Changing a minibinder against an HNH nuclease domain-containing protein

The target is an HNH nuclease domain-containing protein from Macrococcus caseolyticus.

Target sequence: MARRKKYSEELIEYVREISEGSLRDEILEKTNSKFGLKLTKERLDYLMTQNRIKTGIKTSEQRKRPIGSERETGSRKIMIKIAEPSVWEYKHIVEWRKHYGEIPKGYVVSARNRDLRDTRIENLMLLTKQQVGYLSRKTLKDIDYINDDVIKLINFMIEIKKASEKLKDK

Starting binder: DFFDEVYEWLKSGDYPPEVRKALEKLQEAMNLLSLGPDLSPEAKEAALSEATAKGKELLKALKELEEEEEEEEEEEE

The predicted pose of the binder on its target:
Amino acid sequence: MARRKKYSEELIEYVREISEGSLRDEILEKTNSKFGLKLTKERLDYLMTQNRIKTGIKTSEQRKRPIGSERETGSRKIMIKIAEPSVWEYKHIVEWRKHYGEIPKGYVVSARNRDLRDTRIENLMLLTKQQVGYLSRKTLKDIDYINDDVIKLINFMIEIKKASEKLKDK
Amino acid sequence: DFFDEVYEWLKSGDYPPEVRKALEKLQEAMNLLSLGPDLSPEAKEAALSEATAKGKELLKALKELEEEEEEEEEEEE
């Protein structure tokens, strides 16, 4: 599969001709379209390297992604590009704002199924930062779904803490 | 962790048996819930329901104690 492939002079000269000032994705699309090919990015990169063809565009500009691009973070959240030059936002926050507007102070947009990559609006809910803190505790972190009973329990835990502190102060 | 804070405080105080009993029941329910991945879905649901019920009982007992202390303060005037 990964055998070296000799490319026709016509192909190489076409790539050379269109490359200056072009993004590699553009070169790839145009080249595959013109010659009826299915080159991968890796094969195009090899062809360009072997024939000393350069775009003149910085590597960072080559990686420039269009608005609406998505990526998953290491914390299992989706980020979406919302503006140039590189303004990214969490997709669950973008979806919340689209449907409901600004997030009130002291609140966090949370996922009912505890998976923030699932940004369907019916899966999103507001929780206070204090409620989120309780969901992270050892006894509750393995709950698979945040239903009404989970919320009731968390609210009771919050109120029990308040009541105990009030009695302690007396 | 949560219960470590509340339990140590309540254990050290001179509180009515009803408050202590409610705390112990809640602690038992939360210990069961903490078994997490080892529980069947049905057992998780039951443990969650029990923990919620016992949490309500403890809160009620604490609120009643607050009312009793306020009434005693008024009577001692």

All structures here are predicted, and every outcome rests on a computed assessment of the interface rather than a measurement.

The mutant F2L/L33N scores far below the starting design. In the binder's first helix, F2 lies against target Y134, M157, I160 and K161, while L33 in the second helix grazes a largely nonpolar patch around target L140. The mutant cannot be placed reliably on the target. Losing an aromatic ring and putting a polar amide beside that patch could each contribute.

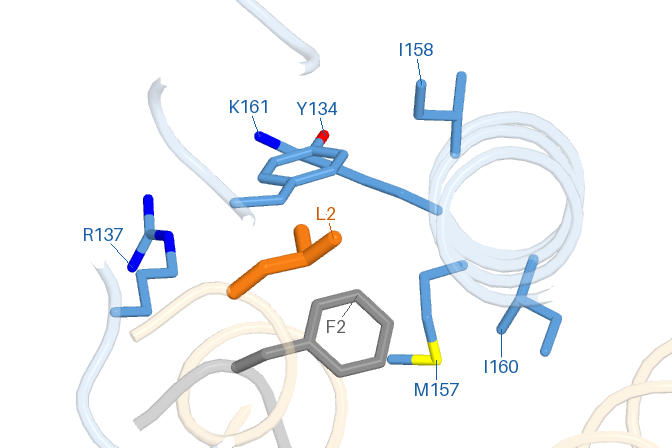
F2L is shown near target Y134, M157, I160 and K161, with the old side chain gray, the new one orange and target residues blue. Here and below, any dashes link polar atoms that lie close in one sampled model; a bond that most other predictions lack is treated as absent in the text.

F2P/K44R is predicted to strengthen binding and becomes the current lead. Proline, which suits the start of a helix, rests against target R137. Binder F3 gains contacts with target Y134 and L140, and binder V6 reaches target K161, suggesting that the helix settles differently and can do without the ring at position 2. In the third helix, R44 loses the salt bridge that lysine made with target D144, so the contacts point more toward F2P, although neither change is tested alone.

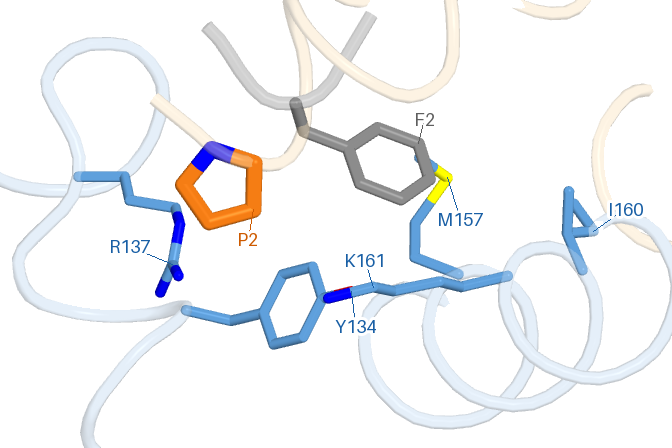
F2P is shown with target Y134, R137, M157, I160 and K161.

L10F/E66A scores below the current lead. Binder L10 touches target S164, but the bulkier phenylalanine finds no stable partner. Near the far end of the third helix, E66 lies along target A163, K166 and L167, whereas alanine only brushes L167. Binder F3 also leaves target Y134, so the disturbance appears to spread.

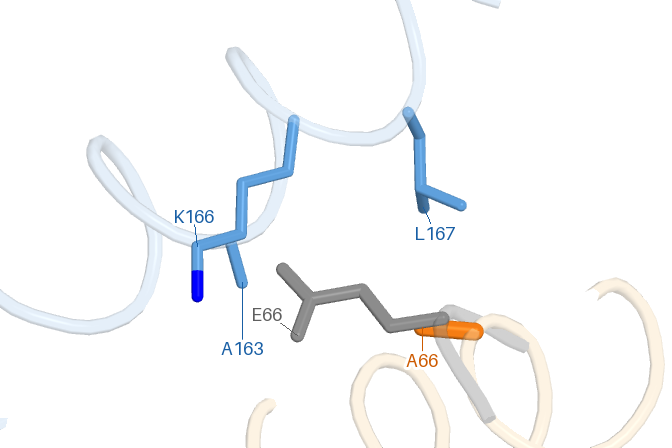
E66A is shown with target A163, K166 and L167.

With L10F/E66R, the design falls far below the current lead, and no dependable binding position emerges. This mutant differs from the previous one only at position 66, so arginine is less favorable than alanine in this background. Repulsion from the positive charge of target K166 is a plausible reason.

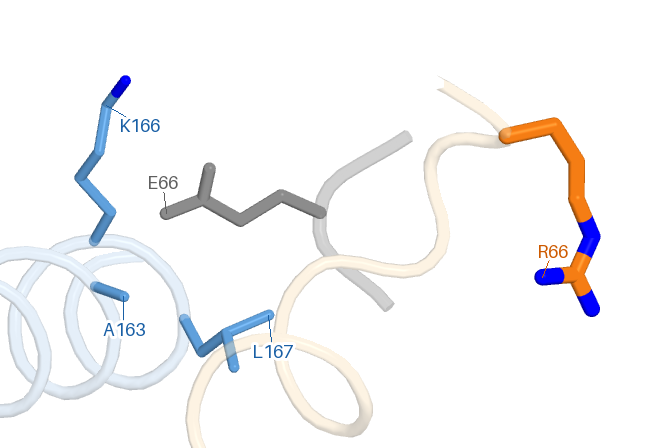
E66R is overlaid on the current lead's pose beside target A163, K166 and L167.

A51L/L59F is predicted to weaken binding greatly. Both third-helix positions keep their partners: target L153 for position 51, and target F156, E159 and I160 for position 59. However, binder M30 and L48 lose L153, and L48 also loses target D149. The larger side chains may prop the helices apart, a cost apparently not repaid by a new salt bridge from binder D4 to target K138 or by binder F3 reaching L153.

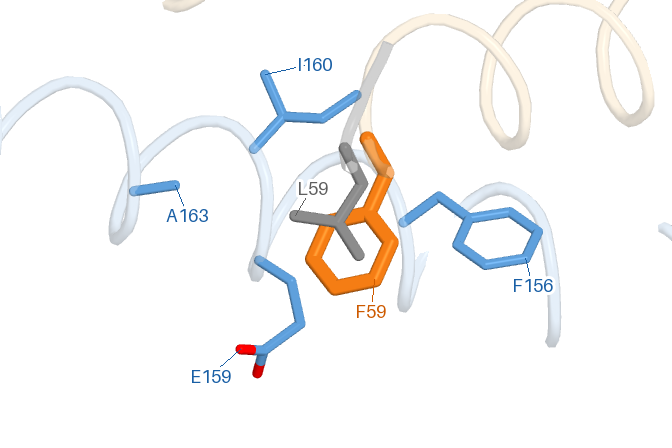
L59F is shown with target F156, E159, I160 and A163.

The mutant S34D/L58F scores below the current lead. In the second helix, aspartate meets target T139 more fully than serine does, and in the third, phenylalanine keeps leucine's contact with target I160. Binder E69 gains a salt bridge with target K170, but binder L48 slips off target L153. That loss, or the cost of holding a charge against T139, may account for the decline.

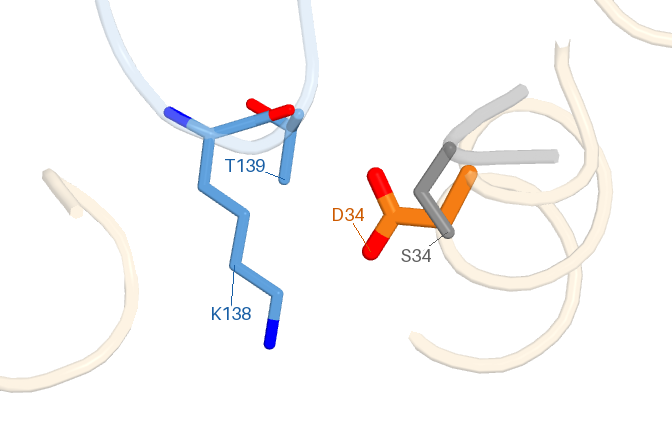
S34D is shown with target K138 and T139.

Predicted binding weakens with F3Q/L65A. The ring of binder F3 sits among target Y134, T139, L140 and M157, and the polar glutamine holds none of these contacts. Position 65 still touches target L167 as alanine. The first helix finds other partners, with binder E5 bonding to target Y134 and R137, but these seem a poor substitute for the aromatic packing.

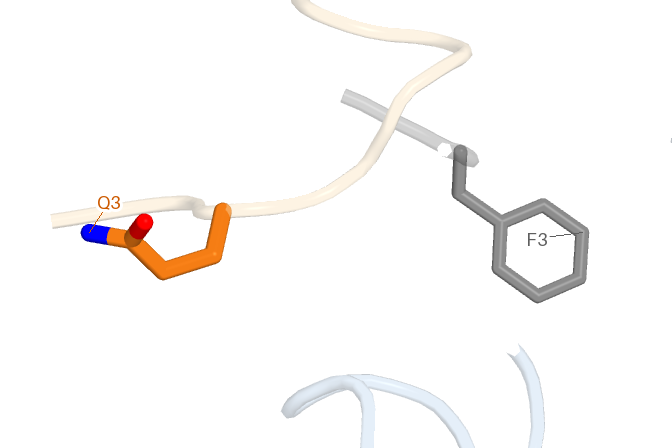
F3Q is shown with the old binder overlaid on the new pose and no target residue near enough to draw.

L48V/E66W also scores below the current lead. At the near end of the binder's third helix, valine keeps target D149 and V150 but lacks leucine's reach to L153. Tryptophan lies against target K166 and L167, giving up A163 and the negative charge beside the lysine. Either loss could outweigh the gains, which include a hydrogen bond from binder S49 to target D149.

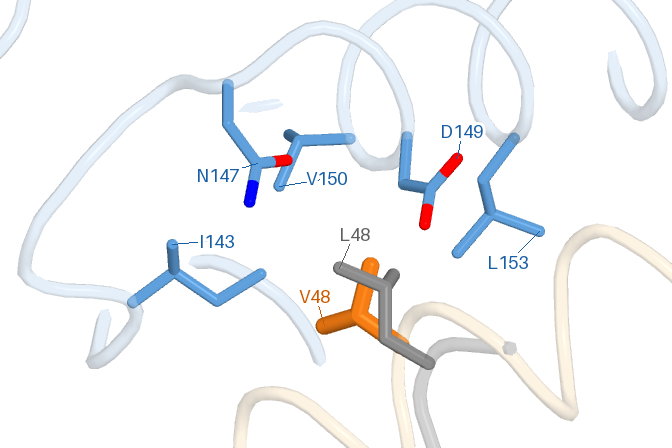
L48V is shown with target I143, N147, D149, V150 and L153.

For P2K/L62E, the prediction is much weaker binding, with no trustworthy placement on the target. Lysine introduces a positive charge where proline meets target R137. Glutamate puts a negative one where leucine covers the nonpolar target residues I160 and A163. Both are chemically awkward, and their effects cannot be separated.

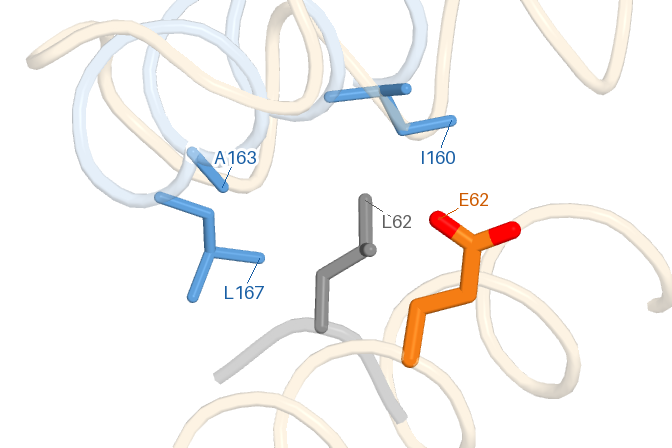
L62E is overlaid on the current lead's pose beside target I160, A163 and L167.

G55L/K56R scores below the current lead. Midway along the third helix, glycine makes only glancing contact with target F156 and I160, while leucine engages both, along with L153 and M157. Arginine keeps lysine's contact with F156. Yet binder L48 loses target D149 and L153, and binder F3 loses target L140, so leucine may overfill the space and displace other parts of the interface.

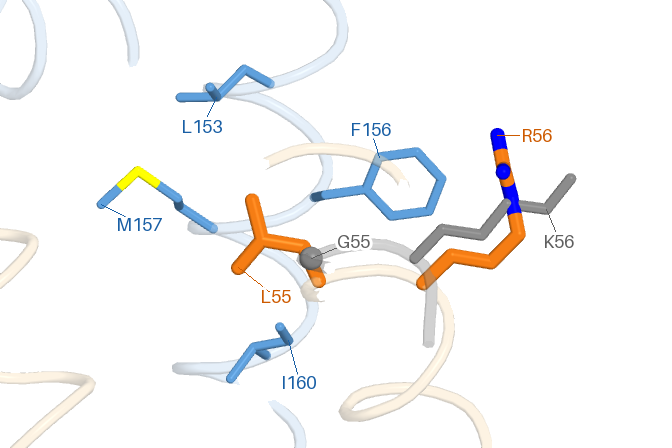
G55L/K56R is shown with target L153, F156, M157 and I160.

G13R/G55A scores above the current lead and replaces it, carrying F2P/K44R forward. In the loop after the first helix, glycine has no lasting target contact, but arginine forms a hydrogen bond to the backbone of target L167. A55 settles against target F156 without the losses seen with leucine. Alanine also favors a helix more than glycine does, and its methyl group may be about all this space accepts.

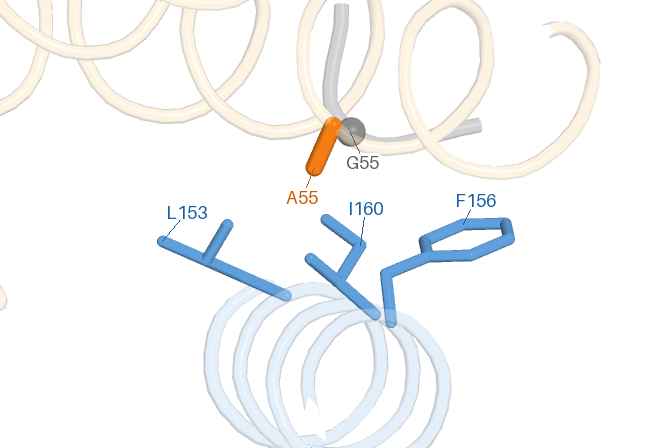
G55A is shown with target L153, F156 and I160.

The changes L62A/E66L put the design far below the current lead. Shortening binder L62 removes its contact with target I160 and leaves only a light touch on A163. Leucine at position 66 stays against target K166 and L167 but cannot make the salt bridge that E66 forms with K166 in this lead. Binder L48 and L58 lose target L153 and I160, respectively, suggesting a looser fit along the third helix.

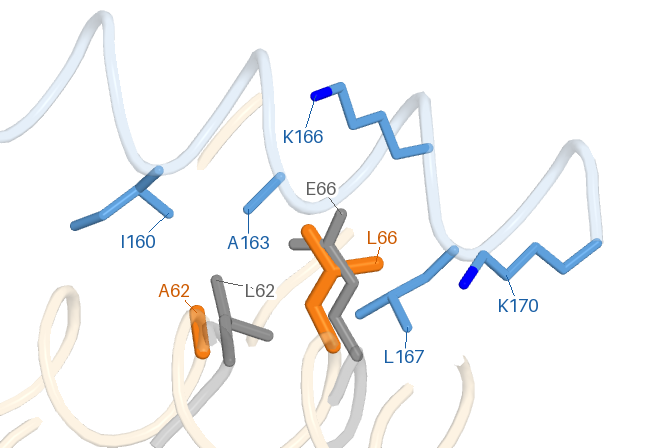
L62A/E66L is shown with target I160, A163, K166, L167 and K170.

V6A/Y15H scores about level with the current lead, which is retained. Binder V6 only skims target Y134 and I160, and alanine similarly skims K161. In the loop, histidine loses tyrosine's contact with target L167, while binder S34 gains one with target T139. These contacts appear to matter little, or to offset one another.

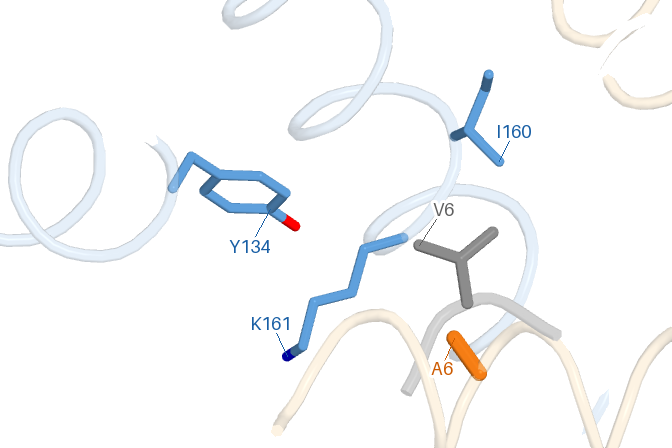
V6A is shown with target Y134, I160 and K161.

E5Q/R13L leaves predicted binding essentially unchanged and is not carried forward. Glutamine loses the salt bridge from binder E5 to target K161, and leucine loses the hydrogen bond from binder R13 to target L167. Such bonds may be worth little when they compete with water. By inference, the earlier gain from G13R/G55A probably owes more to alanine than to the arginine bond.

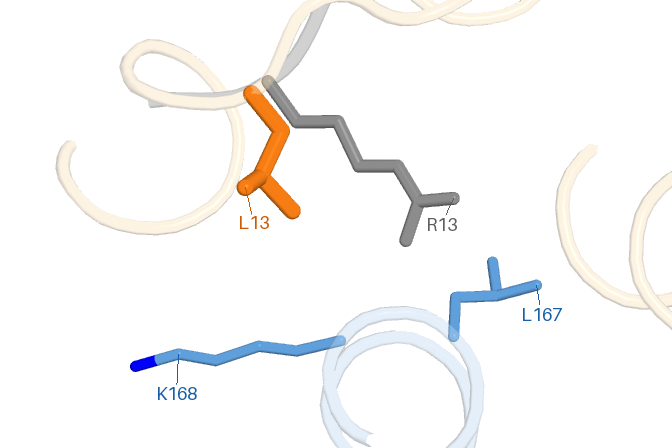
R13L is shown with target L167 and K168.

T52V/L58F is predicted to strengthen binding and becomes the current lead. Valine resembles threonine in shape but replaces its hydroxyl with a methyl group, which suits this largely nonpolar stretch. It keeps target K152 and F156 and adds D149 and L153. F58 touches target I160, as leucine does. Because L58F also appears in the lower-scoring S34D/L58F, T52V is the likelier source of the gain, though it is never tested alone.

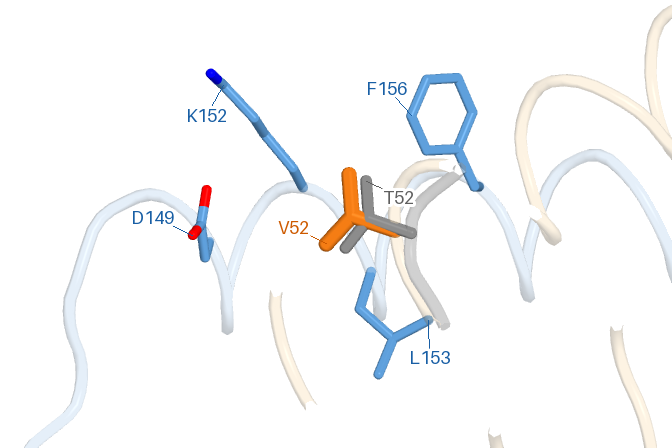
T52V is shown with target D149, K152, L153 and F156.

The best design overall therefore carries F2P/G13R/K44R/T52V/G55A/L58F. It scores far above the starting binder, and its interface is predicted with confidence.

Final binder: DPFDEVYEWLKSRDYPPEVRKALEKLQEAMNLLSLGPDLSPEAREAALSEAVAKAKEFLKALKELEEEEEEEEEEEE

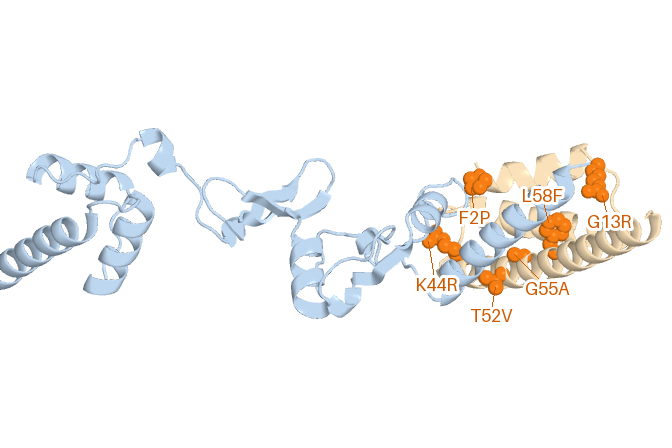
The final complex shows the target in pale blue, the binder in pale orange and the side chains that differ from the start as orange spheres.

The predictions favor a closely fitted nonpolar surface along the target helix bearing L153, F156, M157 and I160. The binder's third helix supplies most of it: leucine at 48 to reach target L153, small side chains at 51 and 55, valine at 52, and leucines at 59 and 62 around target I160. Binder M30 adds cover over target L153 and M157. At one end, the favored arrangement is proline at binder position 2 followed by an aromatic F3 against target Y134 and L140. At the other, it is a glutamate at position 66 beside target K166. The polar bonds from binder E5 and R13 appear dispensable.

Since changes come in pairs, most individual preferences remain inferences. The predictions weigh against extra bulk at binder positions 10, 51, 55 and 59, shorter side chains at 48 and 62, polar or charged replacements at 3, 33 and 62, and positive charge facing target R137 or K166.